# Tuning a nanobody against a cyclophilin-like protein

The target is a bacterial cyclophilin-like domain-containing protein.

Target sequence: MKLTIGETVLTAALADNSSAKALEAKLKDGPITIQMEDYARMEKVGNLPFRLPTNDQSITTQAGDLILYLGRSFVIYYAPNSWRFTKLGHIEGVTAQELKKILGRGDVTVTLSQD

Starting nanobody, numbered sequentially rather than by an antibody scheme: QVKLQESGGGLVQPGGSLRLSCASSVPISSIDKMGWYRQAPGKQRELVAGITRGGIILYADSVKGRFTISRDDAKNTVFLQMNSLTTEDTAVYYCNADYVLYDNLRRYWGQGTQVTVSS

A model of the two together, with the target as the first chain:
Amino acid sequence: MKLTIGETVLTAALADNSSAKALEAKLKDGPITIQMEDYARMEKVGNLPFRLPTNDQSITTQAGDLILYLGRSFVIYYAPNSWRFTKLGHIEGVTAQELKKILGRGDVTVTLSQD
Amino acid sequence: QVKLQESGGGLVQPGGSLRLSCASSVPISSIDKMGWYRQAPGKQRELVAGITRGGIILYADSVKGRFTISRDDAKNTVFLQMNSLTTEDTAVYYCNADYVLYDNLRRYWGQGTQVTVSS
């Protein structure tokens, strides 16, 4: 899966679960653009235009983790947080510092697309 | 609009105990997650404990066995019992609430309460 943030294109490996497979299936219908807000200086969060099945587990996040929260919230972590989350995937090939810089401060628009 | 009010912070000696309270302006039975986070000076805000509507509880590893989260739906209040406190527990403690209203995530923080563990 690709994430486009301004002029930057990142690649994420999707998790092997029904939630990530359902997201991948939705991406076959075209790109998904998400308006995302910064939350608690840990994450960017925005709504998917649909709900996904959940596979919640106790997870401590790493920078680059892609999370489904409460069935519809799409979350990009750039810092650790611990809670019951569904893992959707992980952004490859970036450090925490690089990801923070790419995401920027405050709100960000992220487009999800097929590889 | 949800308002969260923390109380019960203060100064305590190492090995002591405190009980934090978080009162909600709305029924906590309607809230998907109630939680406690803390932030020490120069550190990132971190989860301490959380409880779901269905009663699933998660603790940070650093507080397991010492802290207990509980809820009282009749009082619309979540509690954090903190035992065996150390200087490393010194922080501002924030109550948080997450819930879905009309299919949208709503997220709230209290103003925080200071906990100081002094040697």
């Amino acid at each position: 899966m690709k994430l486009t943030i301004g002029e930057t294109v990142l690649t994420a490996a999707l998790a092997d679960n029904s939630s990530a497979k359902a997201l991948e299936a939705k991406l076959k219908d075209g790109p998904i653009t998400i308006q995302m807000e910064d939350y608690a200086r840990m994450e960017k969060v925005g709504n998917l235009p649909f709900r996904l099945p959940t596979n919640d587990q106790s997870i401590t996040t790493q920078a680059g983790d892609l999370i489904l929260y409460l069935g519809r919230s799409f979350v990009i972590y750039y810092a650790p947080n611990s809670w019951r989350f569904t893992k959707l995937g992980h952004i490859e090939g970036v450090t925490a510092q690089e990801l923070k810089k790419i995401l920027g401060r405050g709100d960000v628009t992220v487009t999800l697309s097929q590889d | 609009q949800v308002k969260l009010q923390e109380s019960g912070g203060g100064l305590v000696q190492p090995g002591g105990s405190l009980r934090l309270s978080c009162a909600s302006s709305v029924p906590i039975s309607s809230i998907d997650k109630m939680g406690w986070y803390r932030q020490a000076p120069g550190k990132q805000r971190e989860l301490v404990a959380g409880i779901t509507r269905g009663g699933i509880i998660l603790y940070a590893d650093s507080v397991k066995g010492r802290f207990t989260i509980s809820r009282d739906d009749a009082k619309n209040t979540v509690f954090l019992q903190m035992n065996s406190l150390t200087t490393e527990d010194t922080a501002v403690y924030y109550c948080n609430a997450d819930y879905v209203l009309y299919d949208n995530l709503r997220r709230y923080w209290g103003q925080g309460t200071q906990v100081t563990v002094s040697s």

Binding is judged here from the interfaces of predicted structures, so structures and outcomes alike are computed, not measured.

## Round 1

With Thr52→Ala and Leu105→Glu in the binder, is predicted binding tightened or loosened? Greatly loosened, by the look of it. Thr52 in CDR2 originally rests on target Trp83, and Leu105 in CDR3 on target Tyr69. The variant cannot be placed reliably on the target. A charge may suit Tyr69's ring poorly, but either mutation could be responsible.

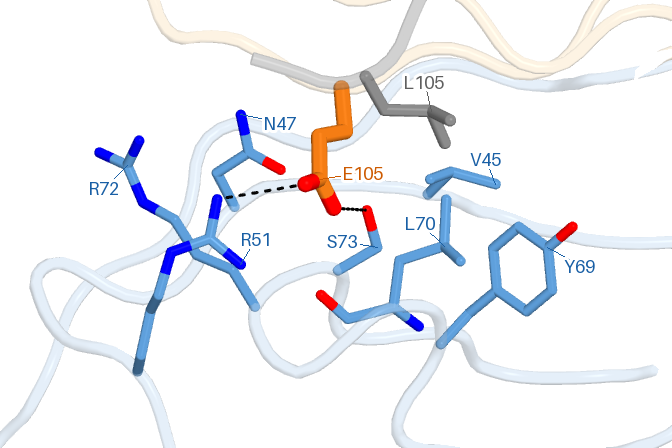
Leu105→Glu, with the old side chain gray, the new one orange, and target residues including Tyr69 and Arg72 blue. Throughout, dashed lines are the polar contacts of just the one model drawn; the text goes by what most predictions agree on, which may be fewer bonds.

## Round 2

Is the binder improved by Leu58→Ile and Leu105→Arg? It appears not; predicted binding worsens sharply. Leu58 in CDR2 lies against target Trp83 and Leu105 against target Tyr69, and no convincing complex forms without them. Both aromatic patches may prefer leucine, though the two effects cannot be separated.

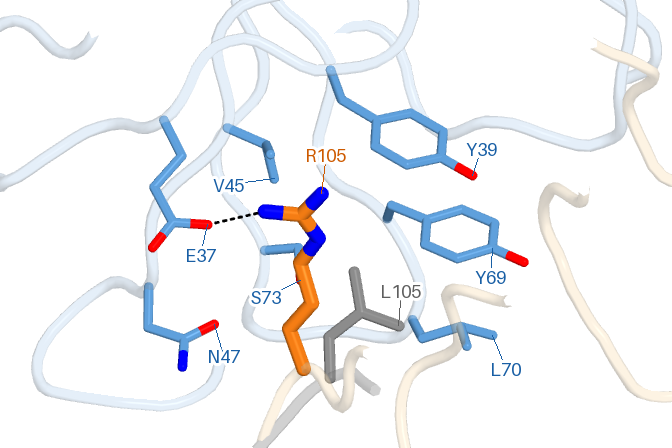
Leu105→Arg near target Tyr39, Val45 and Tyr69.

## Round 3

Does Leu58→Gly damage binding? It does; predicted binding suffers badly. Glycine removes the side chain touching target Trp83, and the binder's position becomes uncertain. This single mutation suggests that hydrophobic cover for the tryptophan matters.

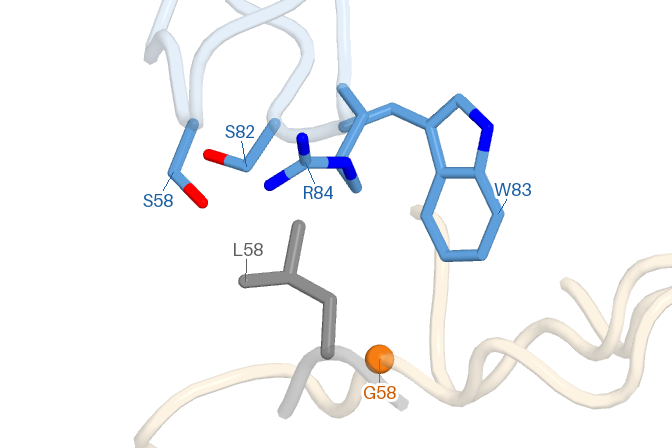
Leu58→Gly near target Ser82, Trp83 and Arg84.

## Round 4

Does Thr52→Ser give better affinity than the starting design has? Yes, better predicted affinity, and the mutation is kept. Serine lacks threonine's methyl group and only grazes target Trp83. Elsewhere, binder Arg107 gains contact with target Tyr69, and binder Trp109 with target Ala40. Binder Gln44 loses its hydrogen bond to the backbone of target Arg41, and binder Val100 leaves target Leu70. The smaller residue may let the interface settle differently.

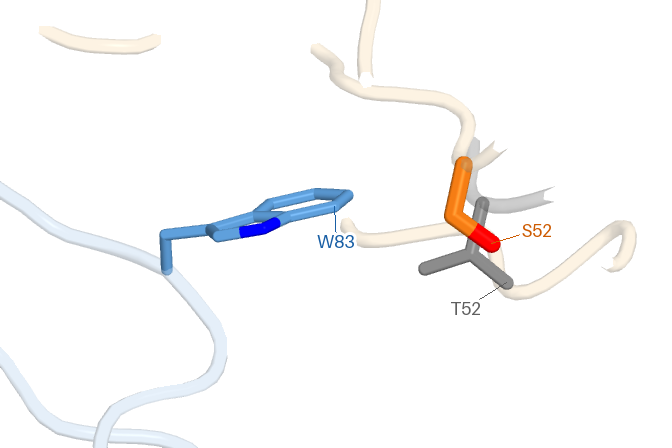
Thr52→Ser beside target Trp83.

## Round 5

Which way does Arg107→Asn move predicted binding? Steeply downward. In the best design so far, this CDR3 arginine lies against target Tyr39 and Tyr69 and forms a salt bridge with target Glu43. Short, neutral asparagine yields no dependable complex, probably because both reach and charge are lost.

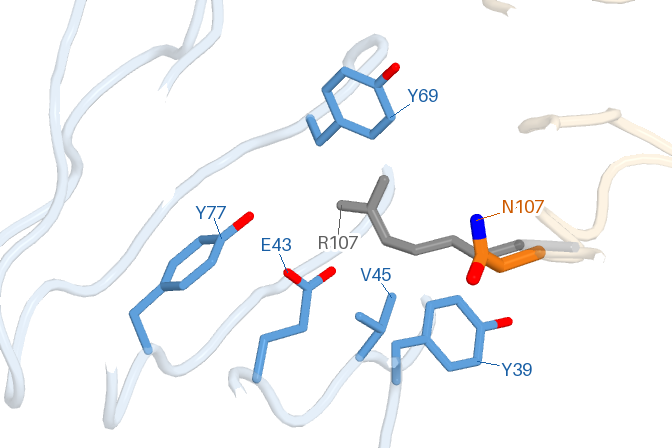
Arg107→Asn near target Tyr39, Glu43 and Tyr69.

## Round 6

Should you prioritize Gly50→Ser with Asp103→Asn? No; predicted binding falls sharply. Gly50 in CDR2 only brushes target Trp83, whereas Asp103 in CDR3 forms salt bridges with target Arg51 and Arg72. The variant has no clear binding position. Neutralizing the aspartate is a plausible cause, but serine may contribute.

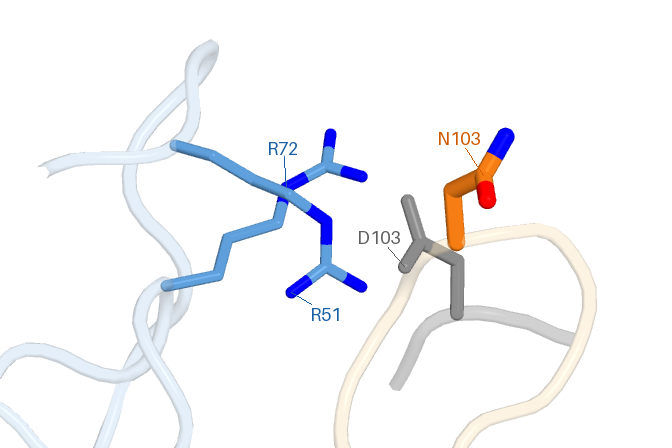
Asp103→Asn beside target Arg51 and Arg72.

## Round 7

Do Asp32→Ala and Arg107→Leu tighten or loosen modelled binding? They seem to loosen it greatly. Asp32 in CDR1 normally touches target Leu70, and Arg107 pairs with target Glu43. Leucine cannot supply that salt bridge, which may explain why no reliable complex emerges, although the alanine's share is unknown.

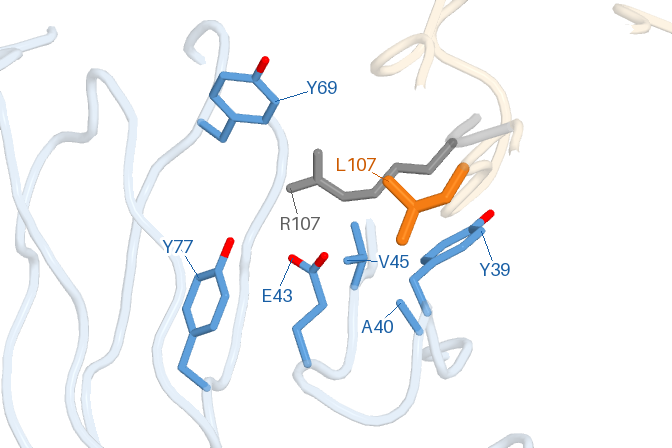
Arg107→Leu, laid onto the earlier design's pose, near target Tyr39, Glu43 and Tyr69.

## Round 8

Does Gly50→Pro improve the binder? Apparently not; predicted binding is much worse. Proline presses on target Trp83, which glycine hardly reaches, and binder Ser52 and Ile56 join it there. However, framework residue Tyr37 loses its hydrogen bond to target Asn81, binder Leu47 leaves target Ser82, and binder Asp103 loses its packing against target Arg72. Proline may distort the binding face enough to outweigh the added contacts.

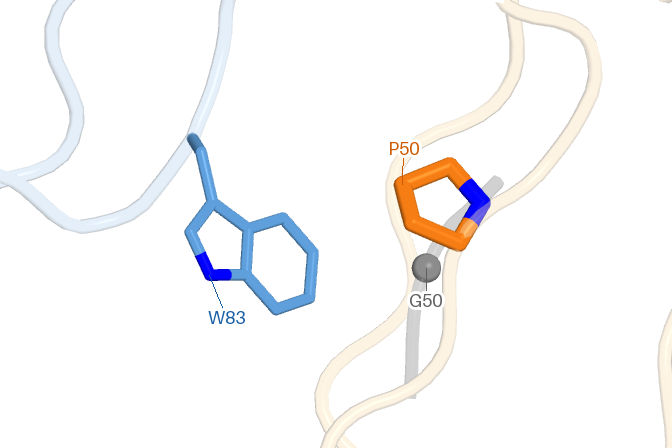
Gly50→Pro beside target Trp83.

## Round 9

Do Gly50→Ser and Ile56→Pro harm binding? They do; predicted binding suffers severely. Gly50 sits by target Trp83 and Ile56 leans on target Arg84, but the variant finds no trustworthy placement. Crowding at position 50 or a proline-constrained CDR2 backbone could each be the cause.

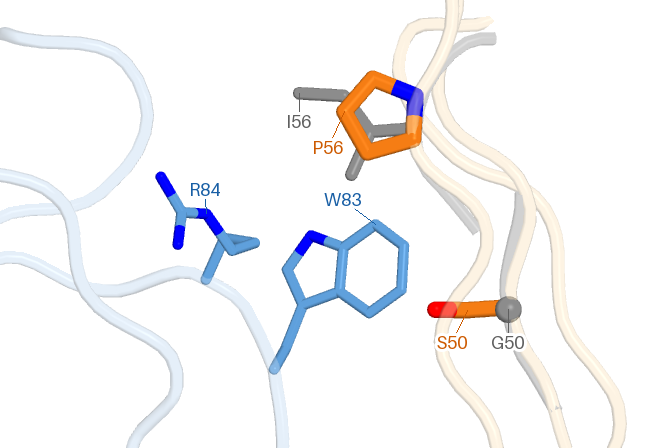
Ile56→Pro and Gly50→Ser, laid onto the earlier design's pose, near target Trp83 and Arg84.

## Round 10

Do Asp32→Glu and Tyr99→Arg give better affinity than the best design so far? Yes, computed affinity is better, and both are carried forward. The longer glutamate keeps the negative charge and the contact with target Leu70. Position 99 in CDR3 has no steady partner before or after. Binder Arg45 gains contact with target Met42, while binder Arg107 leaves target Tyr69. These shifts do not clearly explain the gain, and neither mutation can be credited alone.

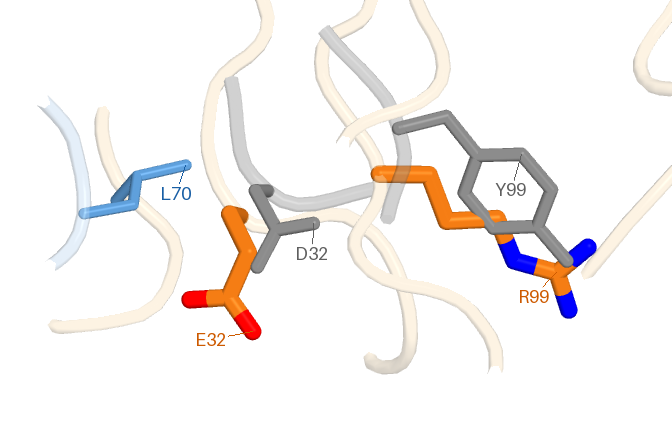
Asp32→Glu and Tyr99→Arg, shown with target Leu70.

## Round 11

In which direction do Ile56→Phe and Asp98→Ile shift binding? Far downward, in the prediction. Phenylalanine keeps the contact with target Arg84 and adds one with target Trp83. Ile98 in CDR3 still touches target Tyr69 but cannot make aspartate's hydrogen bond to it. That loss may be costly, or the phenylalanine may be too bulky.

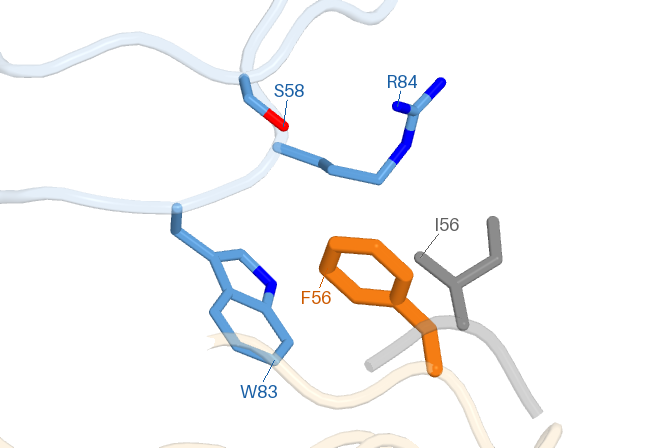
Ile56→Phe near target Ser58, Trp83 and Arg84.

## Round 12

Is Gly50→Ser with Arg107→Trp worth prioritizing? No; expected binding drops steeply. Arg107 lies on target Tyr39 and pairs with target Glu43, and the variant gives no credible complex. Tryptophan offers a broad surface but no charge, which fits the other replacements at 107, though Ser50 again clouds the reading.

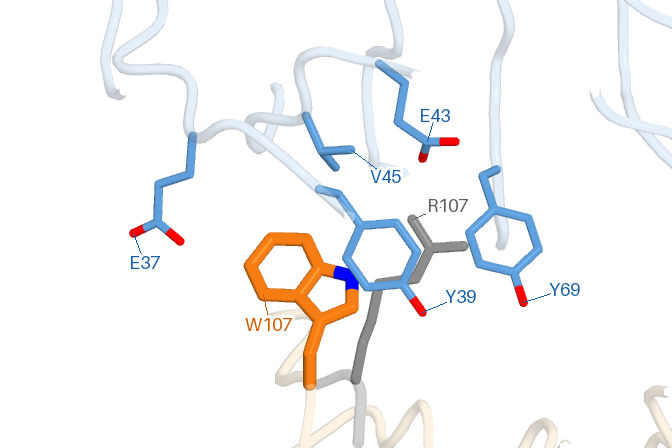
Arg107→Trp near target Tyr39, Glu43 and Tyr69.

## Round 13

With Leu58→Pro, is predicted binding tighter or looser? Much looser, it seems. Replacing the leucine that covers target Trp83 again leaves the binder's placement uncertain. As with glycine, lost hydrophobic reach is a likely reason, and proline may also disturb the backbone.

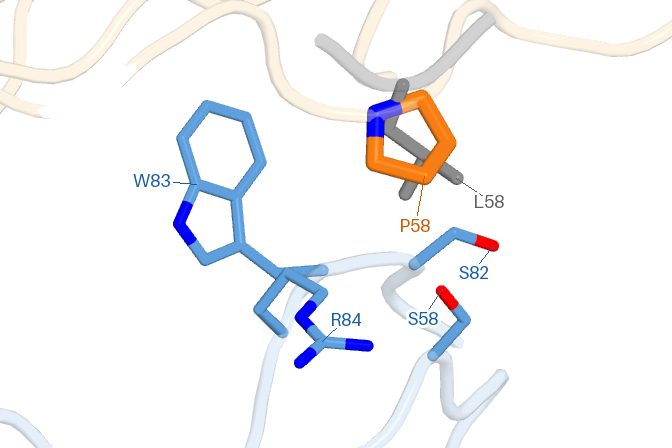
Leu58→Pro near target Ser82, Trp83 and Arg84.

## Round 14

Is the binder improved by Lys33→Asp? It appears not; modelled binding worsens greatly. This CDR1 lysine lies against target Trp83. Aspartate still touches that residue and even adds hydrogen bonds to it and to target Tyr69. An electron-rich indole ring generally favors a long, positive side chain over a carboxylate, which may outweigh the new bonds.

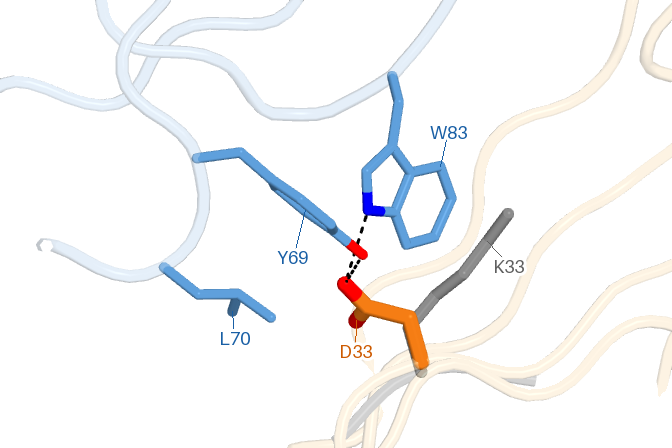
Lys33→Asp near target Tyr69, Leu70 and Trp83.

## Round 15

Does Lys33→Arg damage binding? It does; predicted binding suffers, though less than with aspartate. Arginine retains both the positive charge and the contact with target Trp83, so the contacts do not explain the decline. Perhaps lysine's slimmer tip fits better.

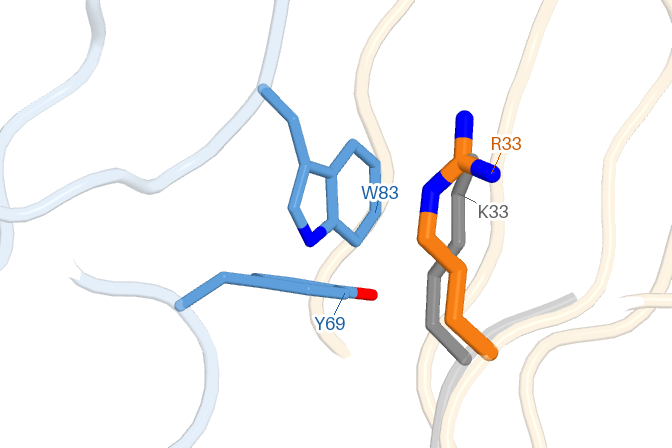
Lys33→Arg beside target Tyr69 and Trp83.

## Round 16

Does Asn104→Gly offer better affinity than the best design so far? No, poorer predicted affinity. This CDR3 asparagine hydrogen-bonds to target Asn47 and Arg72, while glycine merely skims Asn47. Neighboring binder Asp103 also loses its salt bridge to target Arg51 and its backbone hydrogen bond to Arg72. Asn104 may therefore help hold the loop in shape.

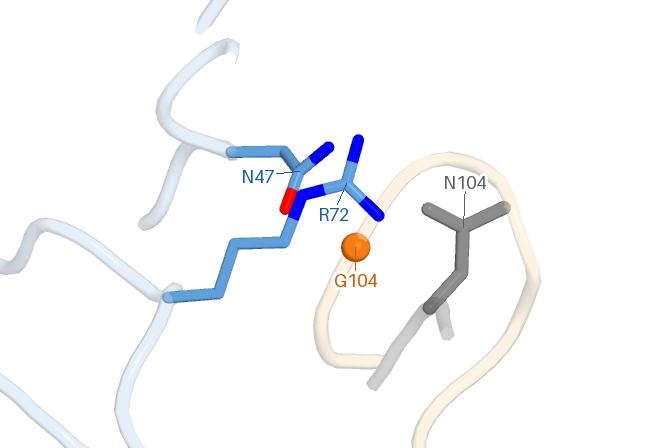
Asn104→Gly beside target Asn47 and Arg72.

## Round 17

Should you prioritize Arg106→Tyr when choosing binders to make? Yes; predicted binding rises, and the mutation is kept. Neither residue at this CDR3 position touches the target steadily, so contacts offer no explanation. Removing a positive charge from a loop that engages target Arg51 and Arg72 might help.

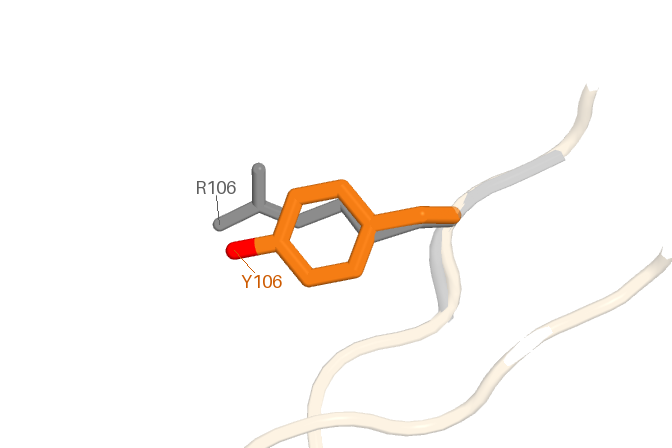
Arg106→Tyr, with no target residue close enough to be drawn.

## What this target wants from a binder

The best design overall carries Asp32→Glu, Thr52→Ser, Tyr99→Arg and Arg106→Tyr. It is predicted to bind far better than the starting nanobody, with a confidently modelled interface.

Final sequence: QVKLQESGGGLVQPGGSLRLSCASSVPISSIEKMGWYRQAPGKQRELVAGISRGGIILYADSVKGRFTISRDDAKNTVFLQMNSLTTEDTAVYYCNADRVLYDNLYRYWGQGTQVTVSS

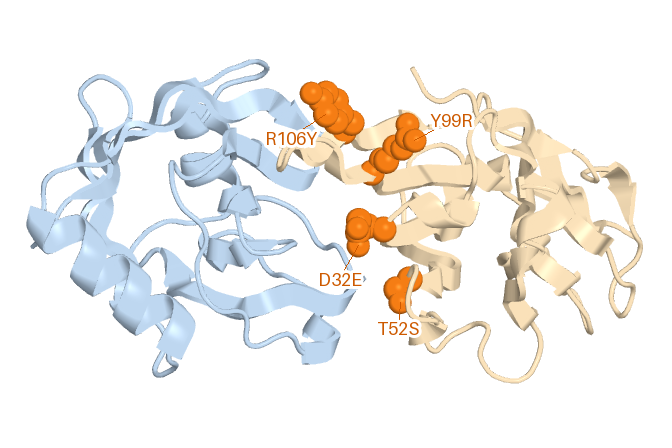
The final complex, with the target pale blue, the binder pale orange and the side chains that differ from the start as orange spheres.

The predictions favor a CDR3 that complements the target's charged and polar groups. Binder Asp103 pairs with target Arg51 and Arg72, and binder Asn104 hydrogen-bonds to target Asn47 and Arg72. The long, positive binder Arg107 reaches target Tyr39 and Glu43. Binder Asp98 and Leu105 meet target Tyr69 with a hydrogen bond and a hydrophobic surface, although the evidence for positions 98, 103 and 105 comes only from paired mutations.

Around target Trp83, the favored binder residues are lysine at 33, leucine at 58, glycine at 50 and a small serine at 52. Binder Ile56 rests on target Arg84, and binder Glu32 on target Leu70. The binder's framework residues Tyr37, Arg45, Leu47 and Trp109 complete the interface but remain untested.

The predictions argue against removing the CDR3 salt bridges, putting proline in CDR2, or trimming Leu58 or Asn104 to glycine, and extra contacts alone do not ensure a gain. They favor keeping the main anchors while making conservative changes at binder positions 32 and 52 and bolder ones at 99 and 106, which have no steady contact with the target.